# Changing an antibody Fv against an acyl-CoA thioesterase

The target is an acyl-CoA thioesterase from Actinomycetes: MFVHRIRVRYSECDQQGVMFVGHYMFYYDVALTELWRAHVCRYQDMVEKGDDMMVAESRLRYVRSARFDDQVDIEIPIHHLGTTSVITRPVFRVDGQVITEGEVRHVFIDPAANSKKPIPDYVRTALSTIE

The starting Fv, numbered sequentially along each chain, is: VH: QVQLVQSGAEVKKPGSSVKVSCKTSGGSFNNAAINWVRQAPGQGPEWMGRVVLVYGIINYAQKFQGRITITADKSTSTAYMELSSLTSEDTAIYYCARTRGMMMGLGFAYWGQGTLVTVSS VL: QSVLTQPPSASGTPGQRVTISCSGSSSDINLYGFNWYQHLPGTAPKLLMSSDDYRPSGVPARFSGSKSGTSASLAISGLRSEDEADYYCASLDLSRITDVFGGGTKLTVL

Predicted complex (target, then binder):
């Protein structure tokens, strides 16, 4: 399972030291970039080939928010590989406990044509190997 | 190919506002953040802010907080940056820029041609 | 606010290797890594290196990048007169969700 860790900084938090909920999707974005590097390719290489993604849907369920100086582990399980879309179910943990979980649907696109396309074979193959 | 086309040069008086437009063509508008960067004579680039369309989020550099407004119009694939309370120190070339693809932190591959804003009395 | 520090100038002769450094003030500033831009007068900056060491297509192979801790380096081998330019490092500071540019390095080819 892919996991990426980020430490919560003071500027990411409100006056009570609670991380703003808007940062969870940015943390996910960083972790997804690292997942790509580790298992697929450099994301820049994919885009230069004319393959990119767009977020079609996302939702997060906040159990509790992270606080200043927490180390957040971001797990990105691959839930579904469709024809044009990938569904991930990110789980955010602090000290092993779930604090936030979600579901994100990405659709593959041709960025020049701004149109949907099938998941490229090299991406499908790589993502299929992630437990 | 992705192109960013900006509005033309402007001459402004101190205390006024300027609004620069940036139209995206040849690619997805909603897939990436539109960033604003300026460069004053003899200085390096200075990031001003961005709109992240997919997340509905706007970020501003602290220096410009309170004077800058960034907006976007999805129907025309155009982003706008408005800077108020101008001084001579705001004289610069203003650029819009974006990443090549969806990921934010991988650098700005596409830049507009720049909009010279001159602030003089 | 995060700061990226670069030497104000660098120089070399044609054919030499030149290295330009960039150091961050925060260990977390480089979560996506460092980007490098080449800036020639009268033009927009050009993305030269992405995420530390990725060279976009169209950038000559004599340009390379690396990172060690909170510091990044841009190397130019086989220096040419056309490489005379300003060079800027940049990074996304995720804690404030802002981009930061270094002060720049003016490269002179002697």

All structures and shifts in binding described here are predictions, not measurements.

## Heavy Leu106Thr and light Ser57Tyr

Heavy Leu106, in CDR-H3, rests against target Tyr43 and Gln44, while light Ser57, in CDR-L2, hydrogen-bonds to target Glu48. The candidate with both changes is predicted to be a comparable hit to the starting design, which stays in place.

Thr106 reaches only Tyr43, and Tyr57 replaces hydrogen bonding with simple contact. The pose also shifts, bringing heavy Ser28 and Asn31 to target Asn114, which may offset the losses.

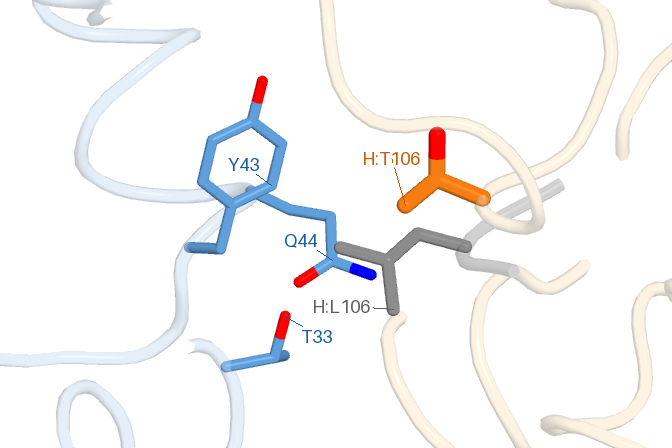
Heavy Leu106Thr beside target Thr33, Tyr43 and Gln44, with the old side chain gray, the new one orange and target residues blue. Throughout, dashed lines are the polar contacts of just the one model drawn; the text goes by what most predictions agree on, which may be fewer bonds.

## Heavy Ile57Val

Heavy Ile57, in CDR-H2, touches target Phe26. Predicted binding after shortening it to valine is essentially unchanged, and the starting design is retained.

Val57 has no lasting contact with the target, so this hydrophobic touch appears dispensable.

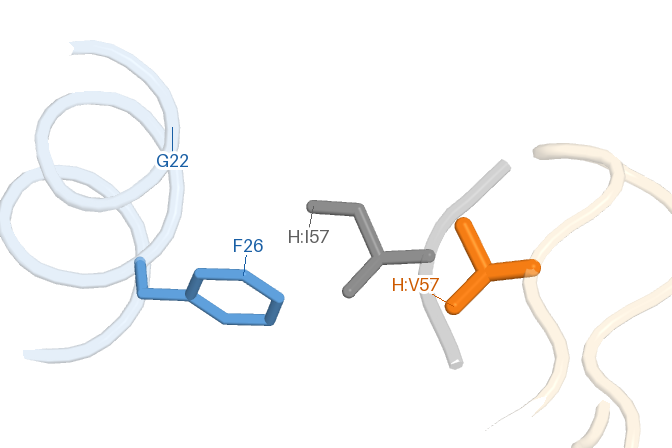
Heavy Ile57Val with target Gly22 and Phe26.

## Heavy Val54Ile and light Tyr54Ser/Leu94Tyr

Heavy Val54 (CDR-H2) touches target Val55, and light Leu94 (CDR-L3) touches target Tyr27. Light Tyr54 (CDR-L2) lies across target Arg42, Gln44, Asp45 and Glu48, hydrogen-bonding to both acids. In the prediction, this candidate performs far worse than the starting design and is dropped.

Ile54 preserves its contact and Tyr94 finds target Arg9, Phe26 and Val30, but Ser54 reaches only Gln44. Losing the broad tyrosine ring is a plausible cause, though the changes are not separated here.

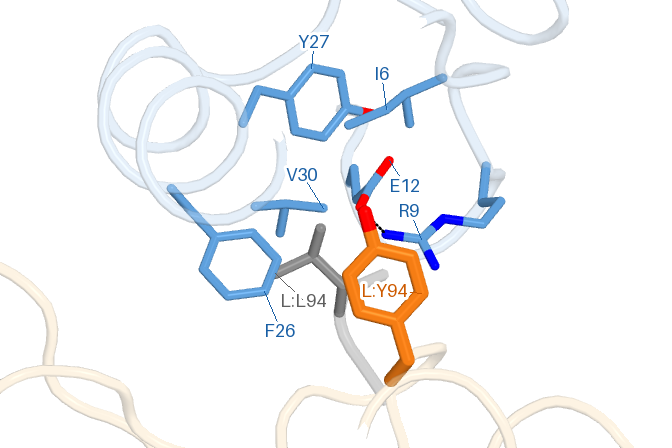
Light Leu94Tyr among target Ile6, Arg9, Glu12, Phe26, Tyr27 and Val30.

## Heavy Ser28Ala/Asn31Tyr and light Ser27Val

In CDR-H1, heavy Ser28 grazes the target around Asn114, while heavy Asn31 hydrogen-bonds to target Asp52 and the Met53 backbone and touches Met54. Light Ser27, in CDR-L1, makes no regular contact. The candidate is expected to bind more strongly and becomes the best design so far, carrying all three changes forward.

Tyr31 keeps a hydrogen bond to Asp52 and adds contact with target Ile109 and Pro111, nonpolar surfaces that suit a ring. Ala28 settles against Asn114, and Val27 stays out of contact. The heavy changes look the likelier contributors, but neither is isolated.

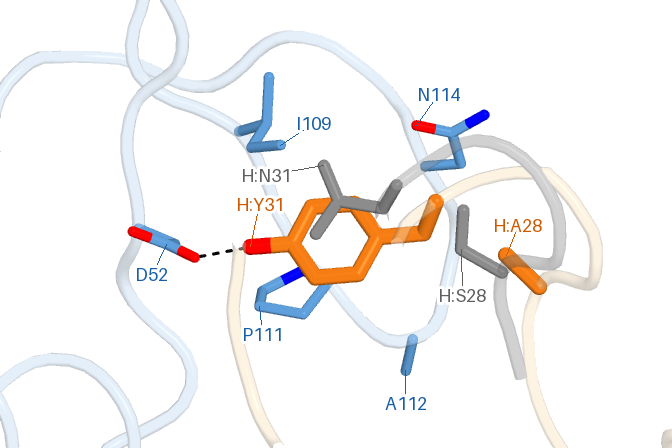
Heavy Ser28Ala/Asn31Tyr near target Asp52, Ile109, Pro111, Ala112 and Asn114, with the old binder laid onto the new pose.

## Heavy Leu106Phe

Heavy Leu106 sits against target Tyr43 and Gln44. With phenylalanine in its place, modelled binding moves upward, and this candidate becomes the best design so far.

Phe106 holds both contacts and also reaches target Thr33. The larger ring probably fills the space between these helical residues better than leucine does. As the only change, it can take the credit.

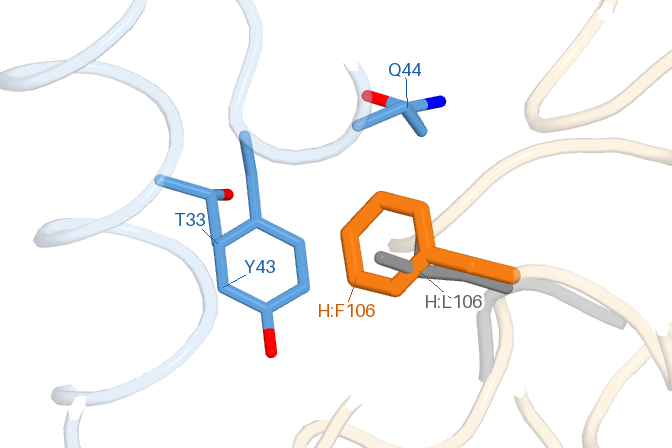
Heavy Leu106Phe with target Thr33, Tyr43 and Gln44.

## Heavy Tyr31Asp and light Ile29Met

Heavy Tyr31 now hydrogen-bonds to target Asp52 and touches Ile109, Pro111 and Asn114. Light Ile29, in CDR-L1, only brushes target Arg9. The candidate is a weaker predicted hit than the best design so far and is set aside.

Asp31 retains only Ile109, and Met29 has no stable contact. Replacing a hydrogen-bond donor with a negative charge near Asp52 is probably unfavorable, although the light change may contribute.

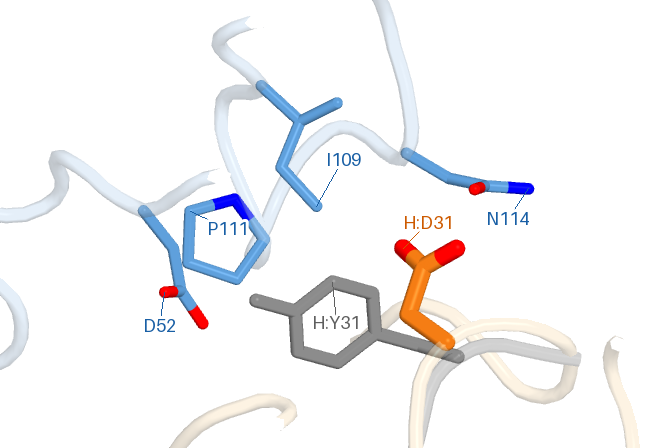
Heavy Tyr31Asp with target Asp52, Ile109, Pro111 and Asn114.

## Heavy Tyr55Lys and light Tyr32Ser/Ser51Glu

Heavy Tyr55 (CDR-H2) hydrogen-bonds to the backbone of target Val55. Light Tyr32 (CDR-L1) leans on target Val30, and light Ser51 (CDR-L2) skims target Arg42 and Gln44. Computed binding after these changes is greatly reduced, so none is kept.

The candidate cannot be placed reliably on the target, leaving no contacts to explain the result. Removing two rings while adding two charges could disturb the fit in several ways.

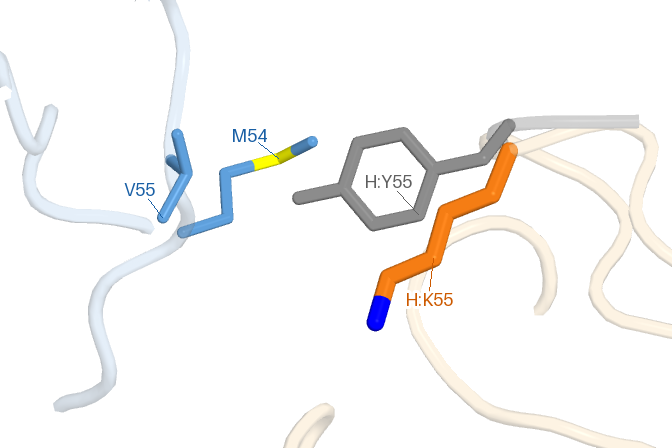
Heavy Tyr55Lys near target Met54 and Val55, with the variant laid onto the earlier design's pose.

## Heavy Tyr55Arg/Gly105Phe

Heavy Tyr55 has its hydrogen bond to the target Val55 backbone, while heavy Gly105, in CDR-H3, has no consistent contact. This candidate is predicted to perform better and becomes the best design so far, with both changes retained.

Arg55 makes no lasting contact, but Phe105 covers target Asp29, Val30 and Thr33, a helical surface that glycine left unused. Heavy Arg100 also gains a salt bridge to target Glu48. The added ring is the likelier source of the gain, though it is not tested alone.

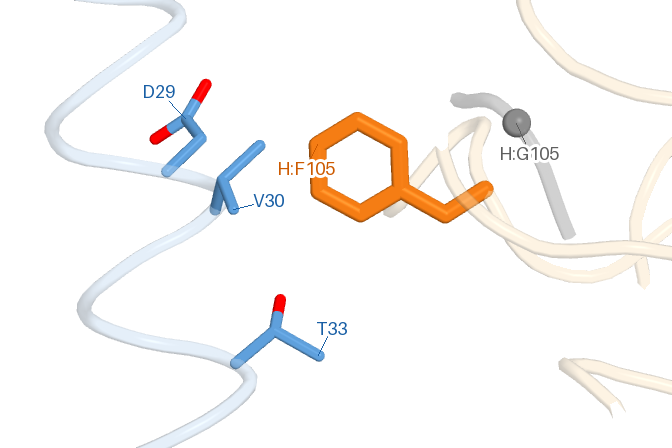
Heavy Gly105Phe with target Asp29, Val30 and Thr33.

## Light Leu94Val

Light Leu94 now nestles against target Phe26, Tyr27 and Val30. The valine candidate is expected to bind far less strongly than the best design so far, so leucine stays.

Val94 loses that hydrophobic cluster and touches target Glu12 instead, while light Asp28 loses its hydrogen bonds to target Ser11. Valine is shorter and branches closer to the backbone, so it probably cannot reach the same surface.

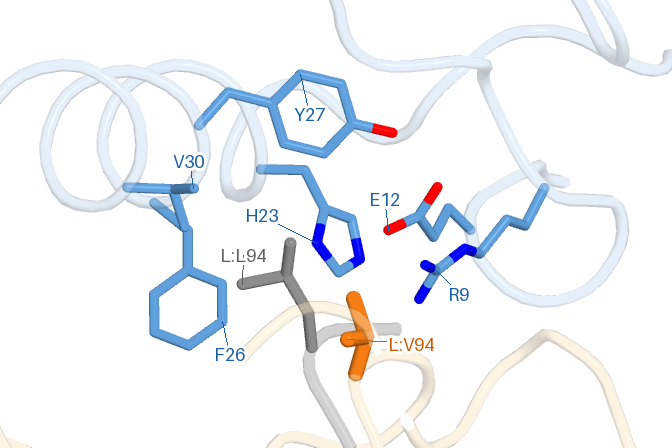
Light Leu94Val among target Arg9, Glu12, His23, Phe26, Tyr27 and Val30.

## Heavy Phe106Leu and light Ser95Glu

Heavy Phe106 spans target Thr33, Tyr43 and Gln44. Light Ser95, in CDR-L3, fits against target Ser11 and Glu12, hydrogen-bonding to Glu12 and, through its backbone, to His23. Modelled binding moves downward, and the candidate is discarded.

Leu106 gives up Thr33, undoing the earlier gain. Glu95 loses the hydrogen bonds and hardly reaches Ser11, perhaps repelled by Glu12. Both changes plausibly cost something.

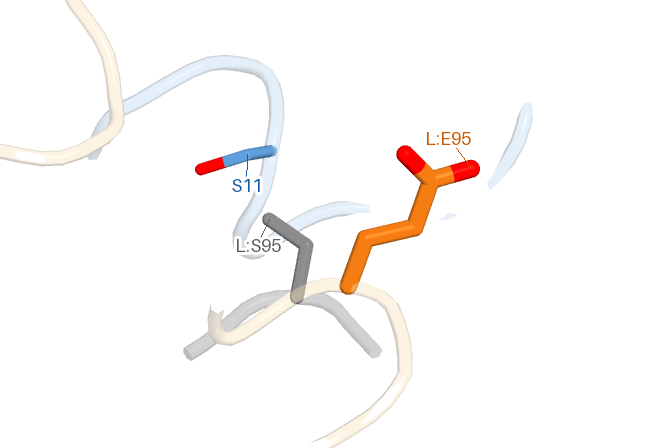
Light Ser95Glu near target Ser11, with the old binder laid onto the new pose.

## Heavy Phe106Gln and light Ser95His/Ile97Asp

Heavy Phe106 and light Ser95 start from the contacts just described, and light Ile97 (CDR-L3) touches target Phe26. This candidate is predicted to be a much weaker hit than the best design so far and goes no further.

Gln106 keeps only target Tyr43. His95 hydrogen-bonds to the target Ser11 backbone but loses Glu12 and His23, and Asp97 puts a charge against the Phe26 ring. Light Leu94 also loses Phe26 and Tyr27. Diminished hydrophobic contact may explain much of the drop.

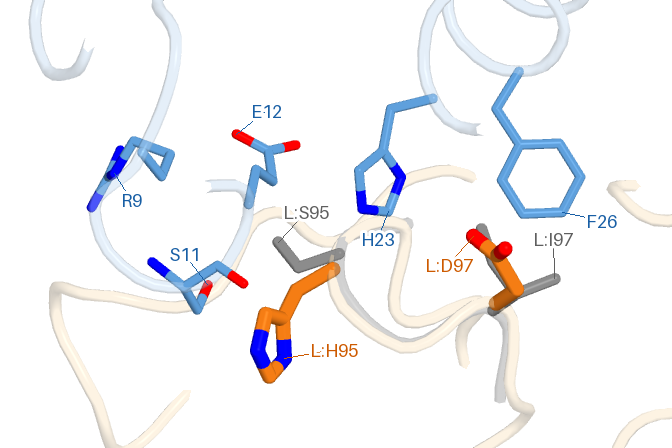
Light Ser95His/Ile97Asp with target Arg9, Ser11, Glu12, His23 and Phe26.

## Heavy Met103Trp/Met104Ser and light Tyr54Gln

In CDR-H3, heavy Met103 touches target Tyr43 and hydrogen-bonds to it through the backbone, while heavy Met104 meets target Phe26. Light Tyr54 covers target Arg42, Gln44 and Asp45, hydrogen-bonding to the last. Predicted binding falls sharply, and the changes are rejected.

Trp103 still touches Tyr43 but without the hydrogen bond, and Ser104 loses Phe26. Gln54 preserves the Asp45 hydrogen bond with less surface contact. Neighboring CDR-H3 residues lose contacts too, suggesting that the loop sits less well.

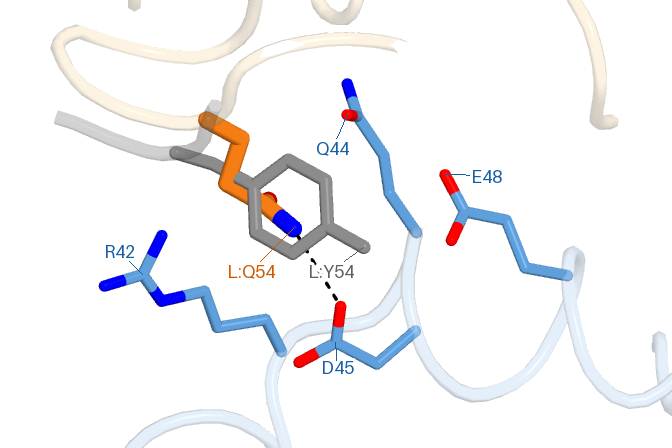
Light Tyr54Gln with target Arg42, Gln44, Asp45 and Glu48.

## Heavy Gly101Asp and light Asn30Gly/Ser51Asn

Heavy Gly101 (CDR-H3) lies at the edge of contact with target Tyr43, Val47 and Asp52. Light Asn30 (CDR-L1) hydrogen-bonds to target Arg9, Glu12 and the Arg7 backbone, and light Ser51 to target Arg37 and Arg42. The candidate performs far worse in the prediction and is not adopted.

Gly30 and Asn51 lose those hydrogen bonds. Asp101 touches Val47 but brings a negative charge near Asp52, and heavy Met102 and Met103 lose their backbone bonds to Tyr43. Any of these could contribute.

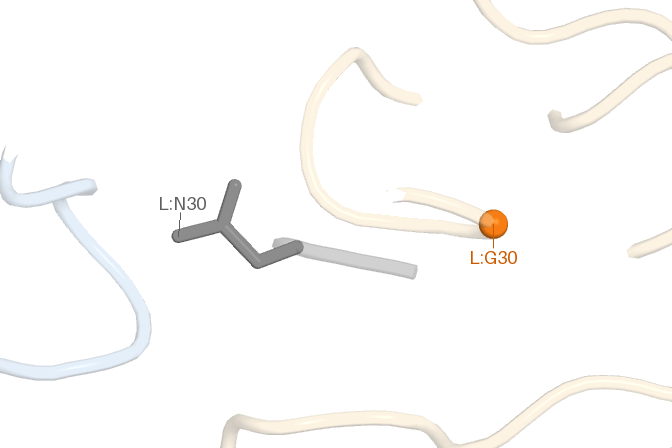
Light Asn30Gly with the old binder laid onto the new pose and no target residue close enough to draw.

## Heavy Tyr31Arg and light Ile29Arg/Arg96Tyr

In the best design so far, heavy Tyr31 no longer contacts the target consistently. Light Ile29 grazes target Arg9, Ser11 and Glu12, and light Arg96 (CDR-L3) hydrogen-bonds to Ser11. The candidate is expected to bind much less strongly and is abandoned.

No dependable pose emerges, so contacts cannot supply a reason. Repulsion between Arg29 and target Arg9, or loss of the Ser11 bond, is only a possibility.

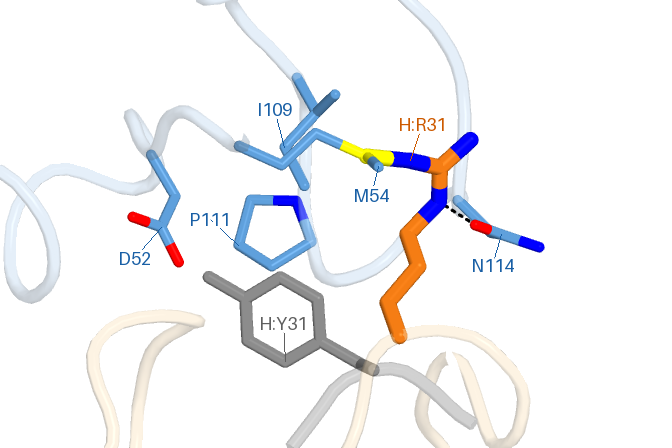
Heavy Tyr31Arg near target Asp52, Met54, Ile109, Pro111 and Asn114.

## Light Tyr54Leu

Light Tyr54 lies over target Arg42 and Gln44 and hydrogen-bonds to Asp45. With leucine there, computed binding moves steeply downward, so tyrosine remains.

Leu54 still touches Arg42 and Gln44 but loses Asp45, and nearby light Ser50 and Ser51 lose hydrogen bonds to Gln44 and Arg42. Hydrophobic bulk alone seems insufficient. Since the candidates with serine and glutamine also fared badly, albeit alongside other changes, the site probably favors ring and hydroxyl together.

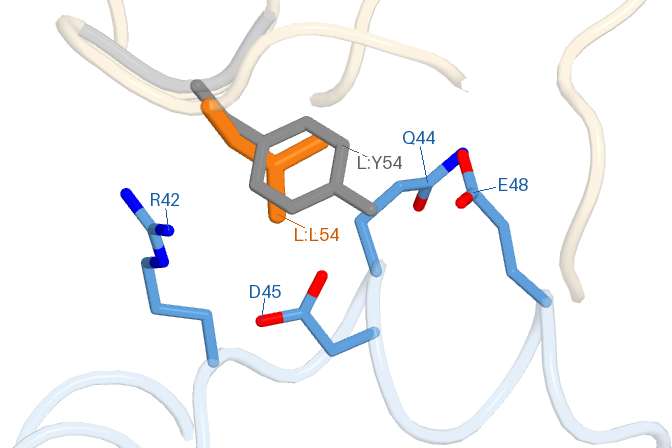
Light Tyr54Leu with target Arg42, Gln44, Asp45 and Glu48.

## Heavy Tyr31Lys

Heavy Tyr31 has no persistent target contact at this stage. The lysine candidate is a comparable predicted hit to the best design so far, which is left unchanged.

Lys31 touches target Met54 and hydrogen-bonds to Asn114, while heavy Met102 loses Met54. The tyrosine therefore seems replaceable in this pose, and positive charge here is unlikely by itself to explain the arginine candidate's result.

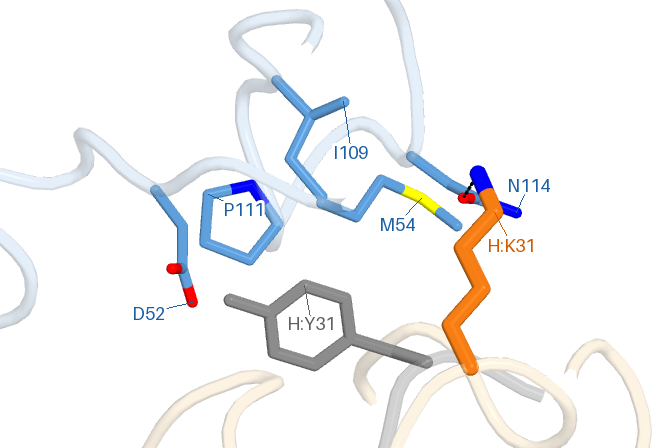
Heavy Tyr31Lys with target Asp52, Met54, Ile109, Pro111 and Asn114.

## The final design

The best design overall carries heavy Ser28Ala/Asn31Tyr/Tyr55Arg/Gly105Phe/Leu106Phe and light Ser27Val. It is predicted to bind far better than the starting Fv, with a confidently modelled interface.

Its sequence is: VH: QVQLVQSGAEVKKPGSSVKVSCKTSGGAFNYAAINWVRQAPGQGPEWMGRVVLVRGIINYAQKFQGRITITADKSTSTAYMELSSLTSEDTAIYYCARTRGMMMFFGFAYWGQGTLVTVSS VL: QSVLTQPPSASGTPGQRVTISCSGSSVDINLYGFNWYQHLPGTAPKLLMSSDDYRPSGVPARFSGSKSGTSASLAISGLRSEDEADYYCASLDLSRITDVFGGGTKLTVL

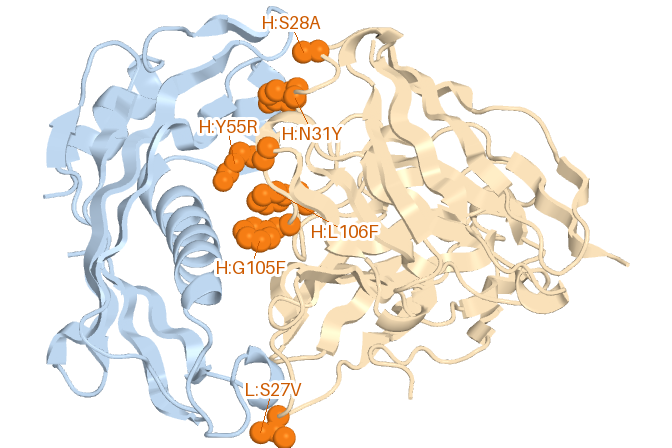
The final complex, with the target pale blue, the binder pale orange and side chains that differ from the start shown as orange spheres.

## What this target wants from a binder

The predictions favor large hydrophobic side chains against the target's helices: phenylalanine at heavy 105 and 106, covering target Val30, Thr33 and Tyr43, and leucine at light 94, reaching Phe26, Tyr27 and Val30. Heavy Met103 and Met104 and light Tyr32 and Ile97 extend this surface.

Around it, they favor well-placed polar groups. Light Tyr54 pairs a ring with a hydrogen bond to target Asp45. Small light Asn30, Ser51 and Ser95 bond to target Arg9, Glu12 and Arg37, while heavy Arg100 and light Asp53 form salt bridges to target Glu48 and Arg42. Single changes support heavy Phe106 and light Leu94 and Tyr54 most directly, and the rest is inferred from grouped changes or contacts. Heavy 31 and 57 allow some latitude.

The predictions argue against shortening light Leu94, replacing light Tyr54 or giving up the heavy Phe106 ring. Less certainly, they also disfavor removing the light chain's hydrogen bonds and placing acidic side chains near target Glu12 or Asp52.